Q: The target is a HIT domain-containing protein from Chloroflexota: MGTNFESRLSECVFCDVIANRVPRKVRYQDNELIVFENALDWVPIMYIIAPKVHLTQSEFWCSSLFLNATRVAVQIGESDAVNGFRLVSNFGDDAMQSQPHGHLHLLGGDHLGLYVDFPDKSEFWLKIYGQSAYDPKKFRALND

The starting minibinder is: MEEFGISQEQLNDIGRRGAEAHYAARRAGLDVSWADILREIVRKLFPSLSPDVVDFVVRTAME

Backbone model:
């Protein structure tokens, strides 16, 4: 039996969290679901909501346990991210899906920006208004 | 990650830089994977880590 790092872990970091092979702060769990803190903390509230059974993203979203996942996600979001939160699941490469284990991200505790990035905001304004009408100094002053 | 000498701030930076580099590469028409970009970043910053630990850090930084 191996004792090195490789022999202890699986190919799925979320399965390793569920099996207690990788320690994480757990916010909530039941027989079907676990909610734990993301290893990244780009925003104050950054949780992963995942089924304890390894399901793909589509299997998770279409599963009988998904209603429980939605209830738990909303309860935690309203409790921890009182000024608003975002629930995200990524499907496929264009959405930058990185984990094969189905999950929801719960993000909050800070301003989250738009749900998509615009490739070039200056070209957007030029197309809409002809010559540039956008003045970032004017908009920053108004936000004061 | 502290057990590998990687601070939370470093992990956050790795995650952000990797995602930004992947986005930029895709827009430039390059067919390079997010994981490969992250692996290169981690190897450069922490050259003493074993390949298995590098892969674990990469998977963690993509969470």
């Amino acid at each position: 039996m191996g004792t090195n790092f490789e022999s202890r872990l699986s190919e799925c970091v979320f399965c390793d969290v569920i099996a207690n092979r990788v320690p994480r702060k757990v916010r909530y769990q039941d027989n079907e679901l676990i909610v734990f803190e993301n290893a990244l903390d780009w925003v104050p509230i950054m949780y992963i909501i995942a089924p304890k059974v390894h399901l793909t993203q589509s299997e998770f979203w279409c599963s009988s346990l998904f209603l429980n996942a939605t209830r738990v996600a909303v309860q935690i979001g309203e409790s921890d991210a009182v000024n608003g939160f975002r629930l995200v699941s990524n499907f496929g490469d264009d959405a930058m899906q990185s984990q094969p284990h189905g999950h929801l991200h719960l993000l909050g505790g800070d301003h989250l920006g738009l749900y998509v990035d615009f490739p070039d905001k200056s070209e957007f304004w030029l197309k809409i208004y002809g010559q540039s009408a956008y003045d970032p100094k004017k908009f920053r002053a108004l936000n004061d | 990650m502290e057990e590998f000498g990687i601070s939370q701030e470093q992990l956050n930076d790795i995650g952000r830089r990797g995602a930004e580099a992947h986005y930029a590469a895709r827009r430039a028409g390059l067919d390079v994977s997010w994981a490969d970009i992250l692996r290169e970043i981690v190897r450069k910053l922490f050259p003493s880590l074993s390949p298995d630990v590098v892969d674990f850090v990469v998977r963690t930084a993509m969470e």

How does it sit?

A: The binder's first helix lies along target residues Ala39 to Trp42 and reaches Asp94 and Met96. Its second touches target Met96 and Ser98, and its third covers Phe5, Leu9 and Val22, with the terminal Glu63 beside target Arg24. All structures and binding outcomes here are computed, not measured. Each variant is compared with the reference, the best design so far.

Q: Is binding better after p.Glu63Ala in the binder?

A: No, it is predicted to be worse. Glu63 forms a salt bridge with target Arg24, hydrogen-bonds to Asn38 and Ala39, and rests against Phe14 and Ile48. With alanine, no reliable pose emerges, suggesting that the long acidic side chain anchors the binder.

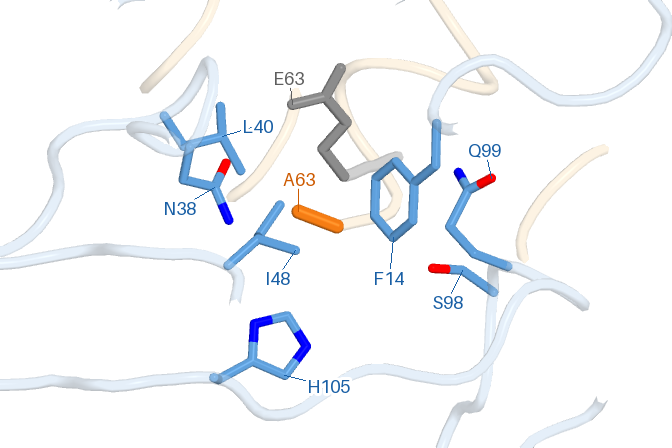
Binder p.Glu63Ala near target Phe14, Asn38 and Ile48, with the old side chain gray, the new one orange and target residues blue. Dashes in these pictures mark polar contacts in a single prediction; the discussion ignores those that don't recur across predictions.

Q: Should p.Gly15Phe with p.Arg26Tyr bind worse than the reference?

A: Yes, worse is the prediction. Binder Gly15 only grazes target Trp42, while Arg26 pairs with target Asp94, a salt bridge tyrosine cannot make. The new pose is uncertain, and either mutation could be responsible.

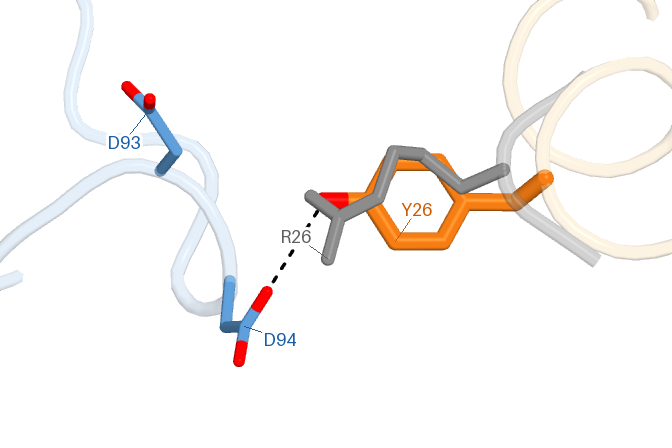
Binder p.Arg26Tyr near target Asp93 and Asp94.

Q: What would you expect from p.Arg16Met, p.Arg26Lys, p.Phe56Val and p.Arg59Ser together?

A: Expect weaker binding. Lysine keeps the charge at binder position 26, but valine is much smaller than the ring covering target Phe5, Leu9 and Val22. Binder Arg16 skims target Trp42, and Arg59 bonds through its backbone to target Gln99. Without a dependable new pose, the cause stays open.

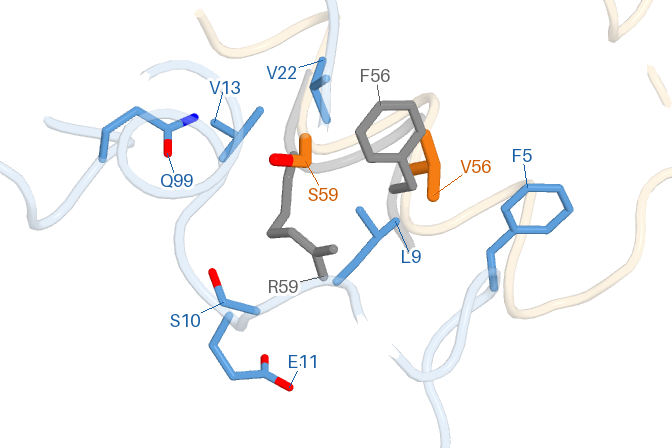
Binder p.Phe56Val and p.Arg59Ser near target Phe5, Leu9, Val22 and Gln99.

Q: Does a variant with p.Arg26Tyr, p.Phe56Leu and p.Glu63Phe keep, gain or lose binding?

A: It is likely to lose binding. It removes the partners of target Asp94 and Arg24, along with the ring against Phe5. Any of these could explain why it finds no convincing placement.

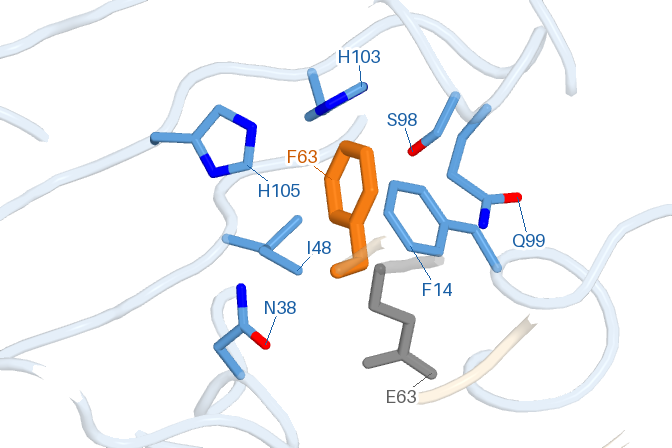
Binder p.Glu63Phe near target Phe14, Asn38 and Ile48.

Q: Is binding better after p.Tyr23Asn, p.Arg27Trp and p.Asp52Lys?

A: Better, yes, as modelled, and this becomes the reference. Binder Arg27 hardly reaches target Pro119, whereas tryptophan lies against Asp117, Phe118 and Pro119. Lys52 removes a negative charge next to target Glu6, and position 23 remains marginal. Binder Ser50 and Arg59 also gain hydrogen bonds to target Glu6 and Ser10, respectively. Broader packing and less repulsion are both plausible contributors.

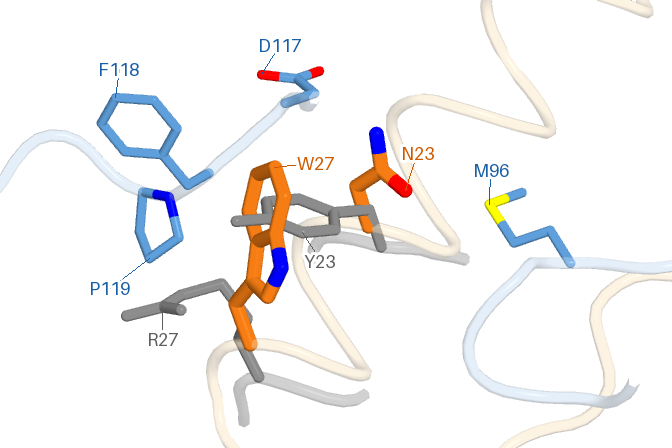
Binder p.Arg27Trp and p.Tyr23Asn near target Met96, Asp117, Phe118 and Pro119.

Q: Should p.Phe56Tyr with p.Met62Arg bind worse than that?

A: No, it is predicted to bind better, and both carry forward. Binder Tyr56 still covers target Phe5, Leu9 and Val22, and Arg62 keeps the packing and backbone hydrogen bond with target Ser98. These unchanged contacts do not explain the gain.

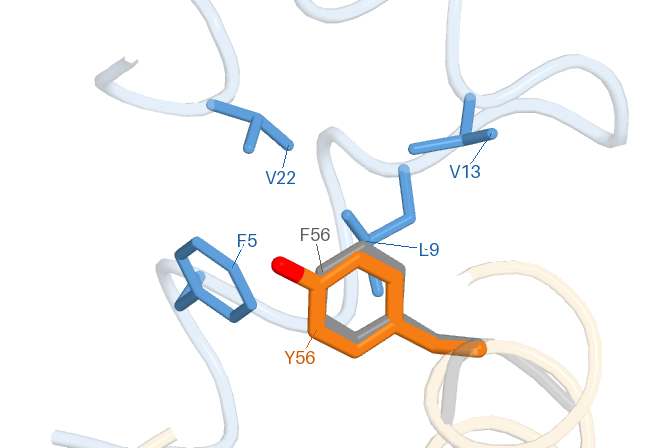
Binder p.Phe56Tyr near target Phe5, Leu9, Val13 and Val22.

Q: What would you expect from p.Glu3Asp, p.Leu11Phe and p.Asn12Leu?

A: Expect much weaker binding, with no trustworthy pose. Binder Asn12 hydrogen-bonds to both the side chain and backbone of target Asp41, which leucine's side chain cannot do. Phenylalanine may also crowd target Ala39, where binder Leu11 sits. Binder Glu3 only brushes target Phe5, but none of these mutations is isolated.

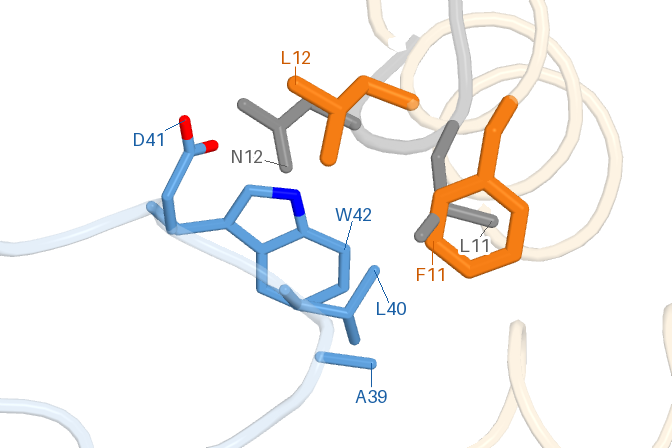
Binder p.Asn12Leu and p.Leu11Phe near target Ala39, Leu40, Asp41 and Trp42.

Q: Does p.Glu63Val keep, gain or lose binding?

A: It is predicted to lose a great deal, and its placement is unclear. Valine might seem suited to target Val13, Phe14 and Ile48, but like alanine it is short and cannot pair with Arg24. Hydrophobicity apparently cannot replace glutamate's reach and polar tip.

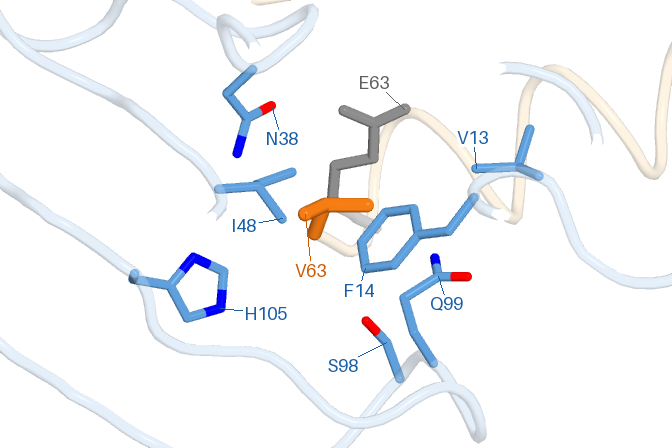
Binder p.Glu63Val near target Val13, Phe14, Asn38 and Ile48.

Q: Is binding better after p.Leu45Arg?

A: Yes, the prediction is better, so Arg45 joins the reference. Neither residue at this position in the binder's second helix touches the target consistently, and binder Trp27 loses its contact with target Phe118. The contacts offer no explanation.

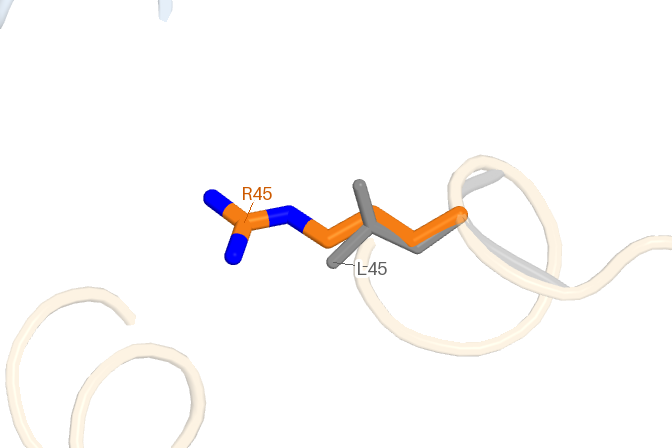
Binder p.Leu45Arg, with the old binder laid onto the new pose and no target residue close enough to draw.

Q: Should p.Ala24Ile, p.Val32Met, p.Asp36Phe and p.Arg59Leu together bind worse than the reference?

A: Yes, far worse in the prediction. The first three positions have no lasting target contact before or after. Binder Arg59 hydrogen-bonds to the backbone of target Ser10 and lies along Glu11 and Val13; leucine retains only the backbone bond to Gln99. That is the clearest loss, though the other mutations could disturb the binder's fold.

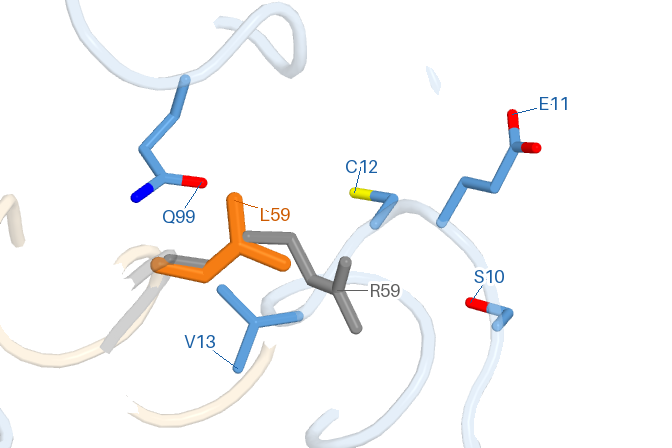
Binder p.Arg59Leu near target Ser10, Glu11, Val13 and Gln99.

Q: What would you expect from p.Phe4Leu, p.Gln10Glu, p.Val53Tyr and p.Asp55Glu?

A: Expect stronger binding; all four carry forward. Binder Val53 touches only target Glu6, while tyrosine spans Phe5, Glu6 and Leu9. Binder Lys52 also gains a hydrogen bond to the backbone of target Leu9. Binder Leu4 largely withdraws from target Phe5, and positions 10 and 55 make no stable contact. The ring's wider coverage is a plausible, unproven cause.

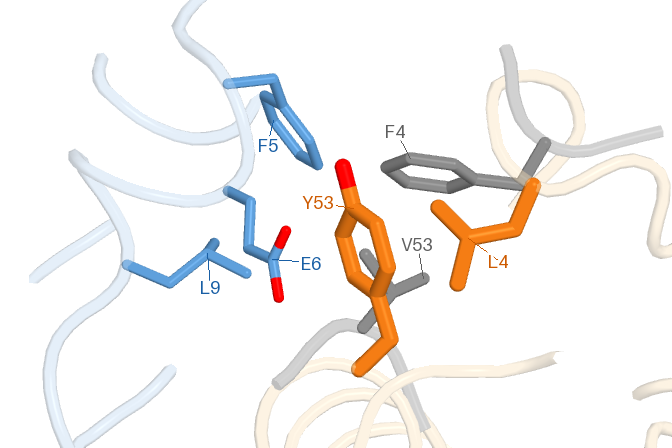
Binder p.Val53Tyr and p.Phe4Leu near target Phe5, Glu6 and Leu9.

Q: Does a variant with p.Gln8Lys, p.Ala25Tyr and p.Glu63Gln keep, gain or lose binding?

A: It is likely to lose binding. Binder Lys8 preserves the contacts with target Ala39 and Asp41, and Tyr25 adds packing against target Ile128. Gln63 keeps glutamate's contacts, except that the salt bridge to target Arg24 becomes a hydrogen bond. This suggests the charge matters, although three residues change at once.

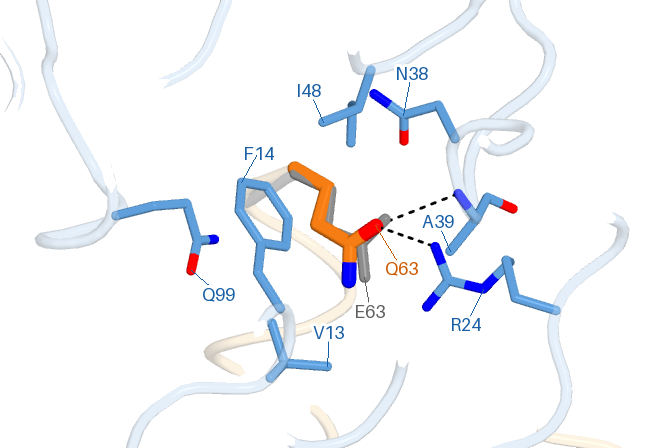
Binder p.Glu63Gln near target Phe14, Arg24, Asn38 and Ala39.

Q: Is binding better after p.Asn23Phe, p.Trp27Arg and p.Glu63Ile?

A: No, it is computed to be far worse, with the pose unresolved. Binder Asn23 has little contact to lose, but Trp27 by now covers target Asp117, Pro119, Lys121 and Phe124. Removing that ring may hurt, as may leaving target Arg24 without its partner again.

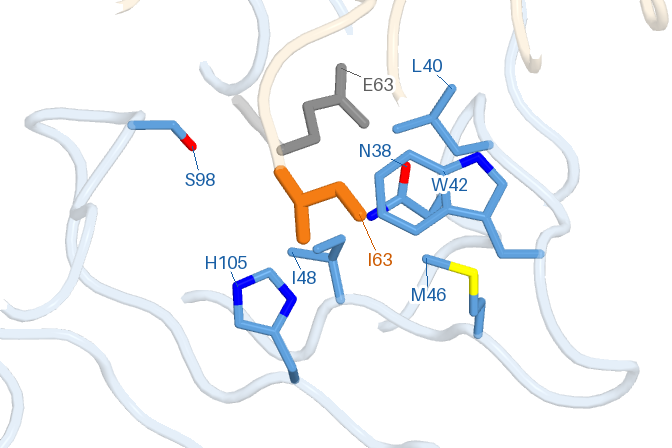
Binder p.Glu63Ile near target Asn38, Leu40, Trp42 and Ile48.

Q: Should p.Leu30Trp with p.Ala61Met bind worse than the reference?

A: Yes, it is expected to bind much worse. Binder Leu30 grazes target Ile128 and Tyr129, while tryptophan makes no steady contact; position 61 stays just within reach of target Leu40. The binder shifts: its Arg59 gains a salt bridge with target Asp16, but its Leu11 leaves target Ala39 and its Asn12 loses the bond to target Asp41's backbone. Extra bulk may unseat it.

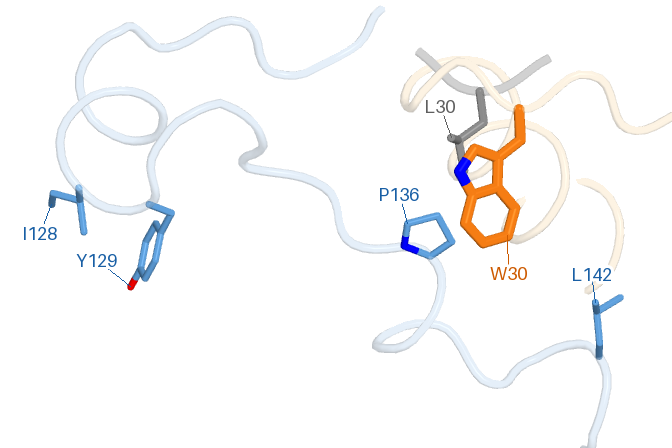
Binder p.Leu30Trp near target Ile128, Tyr129, Pro136 and Leu142.

Q: What would you expect from p.Ala24Ser?

A: Expect roughly unchanged binding, so the reference stands. Both small side chains rest against target Phe124, and the hydroxyl appears to add nothing.

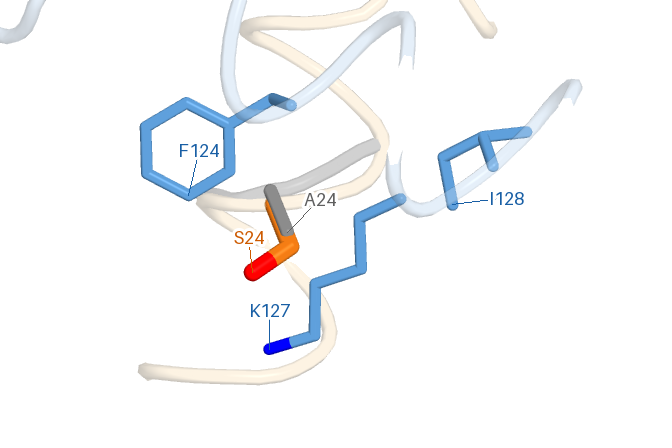
Binder p.Ala24Ser near target Phe124, Lys127 and Ile128.

Q: Does a variant with p.Glu3Leu, p.His22Asn and p.Ala24Ile keep, gain or lose binding?

A: It is likely to lose binding. Binder Leu3 and Asn22 keep the contacts with target Phe5 and Met96, respectively. Ile24, however, loses target Phe124 and scarcely reaches Tyr129, and binder Arg26 loses its salt bridge with target Asp94. Isoleucine may be too bulky here, though it never appears alone.

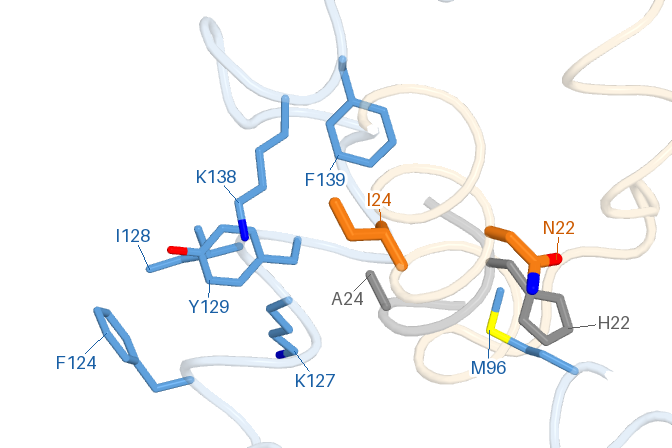
Binder p.Ala24Ile and p.His22Asn near target Met96, Phe124, Ile128 and Tyr129.

Q: Which design is best overall?

A: The reference carrying p.Phe4Leu, p.Gln10Glu, p.Tyr23Asn, p.Arg27Trp, p.Leu45Arg, p.Asp52Lys, p.Val53Tyr, p.Asp55Glu, p.Phe56Tyr and p.Met62Arg. It has a confidently modelled interface and is predicted to bind far better than the start.

Its sequence is: MEELGISQEELNDIGRRGAEAHNAARWAGLDVSWADILREIVRKRFPSLSPKYVEYVVRTARE

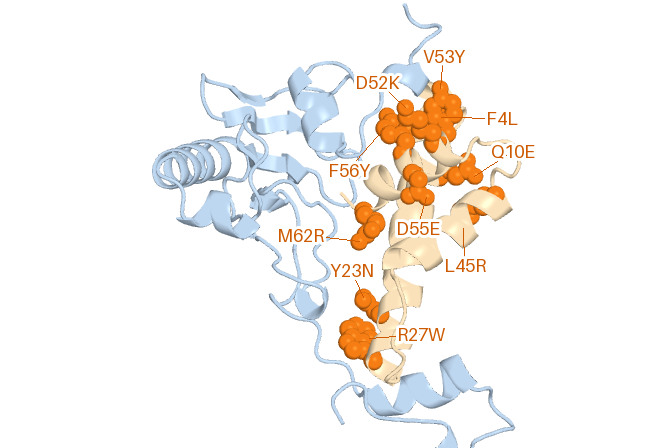
The final complex, with the target pale blue, the binder pale orange and side chains that differ from the start as orange spheres.

Q: What does this target want from a binder?

A: Most clearly, the predictions favor glutamate at binder position 63, paired with target Arg24. Single mutations also support Arg45, for unclear reasons, and allow alanine or serine at 24.

From combined mutations, they favor aromatic rings at binder positions 53 and 56 over target Phe5 and Leu9, tryptophan at 27 against target Pro119 and Phe124, and lysine rather than aspartate at 52 beside target Glu6. They also favor keeping binder Asn12, Arg26 and Arg59 for target Asp41, Asp94 and Ser10, respectively. They disfavor swapping these polar anchors for hydrophobic residues and, more tentatively, adding bulk at binder positions 24, 30 or 61.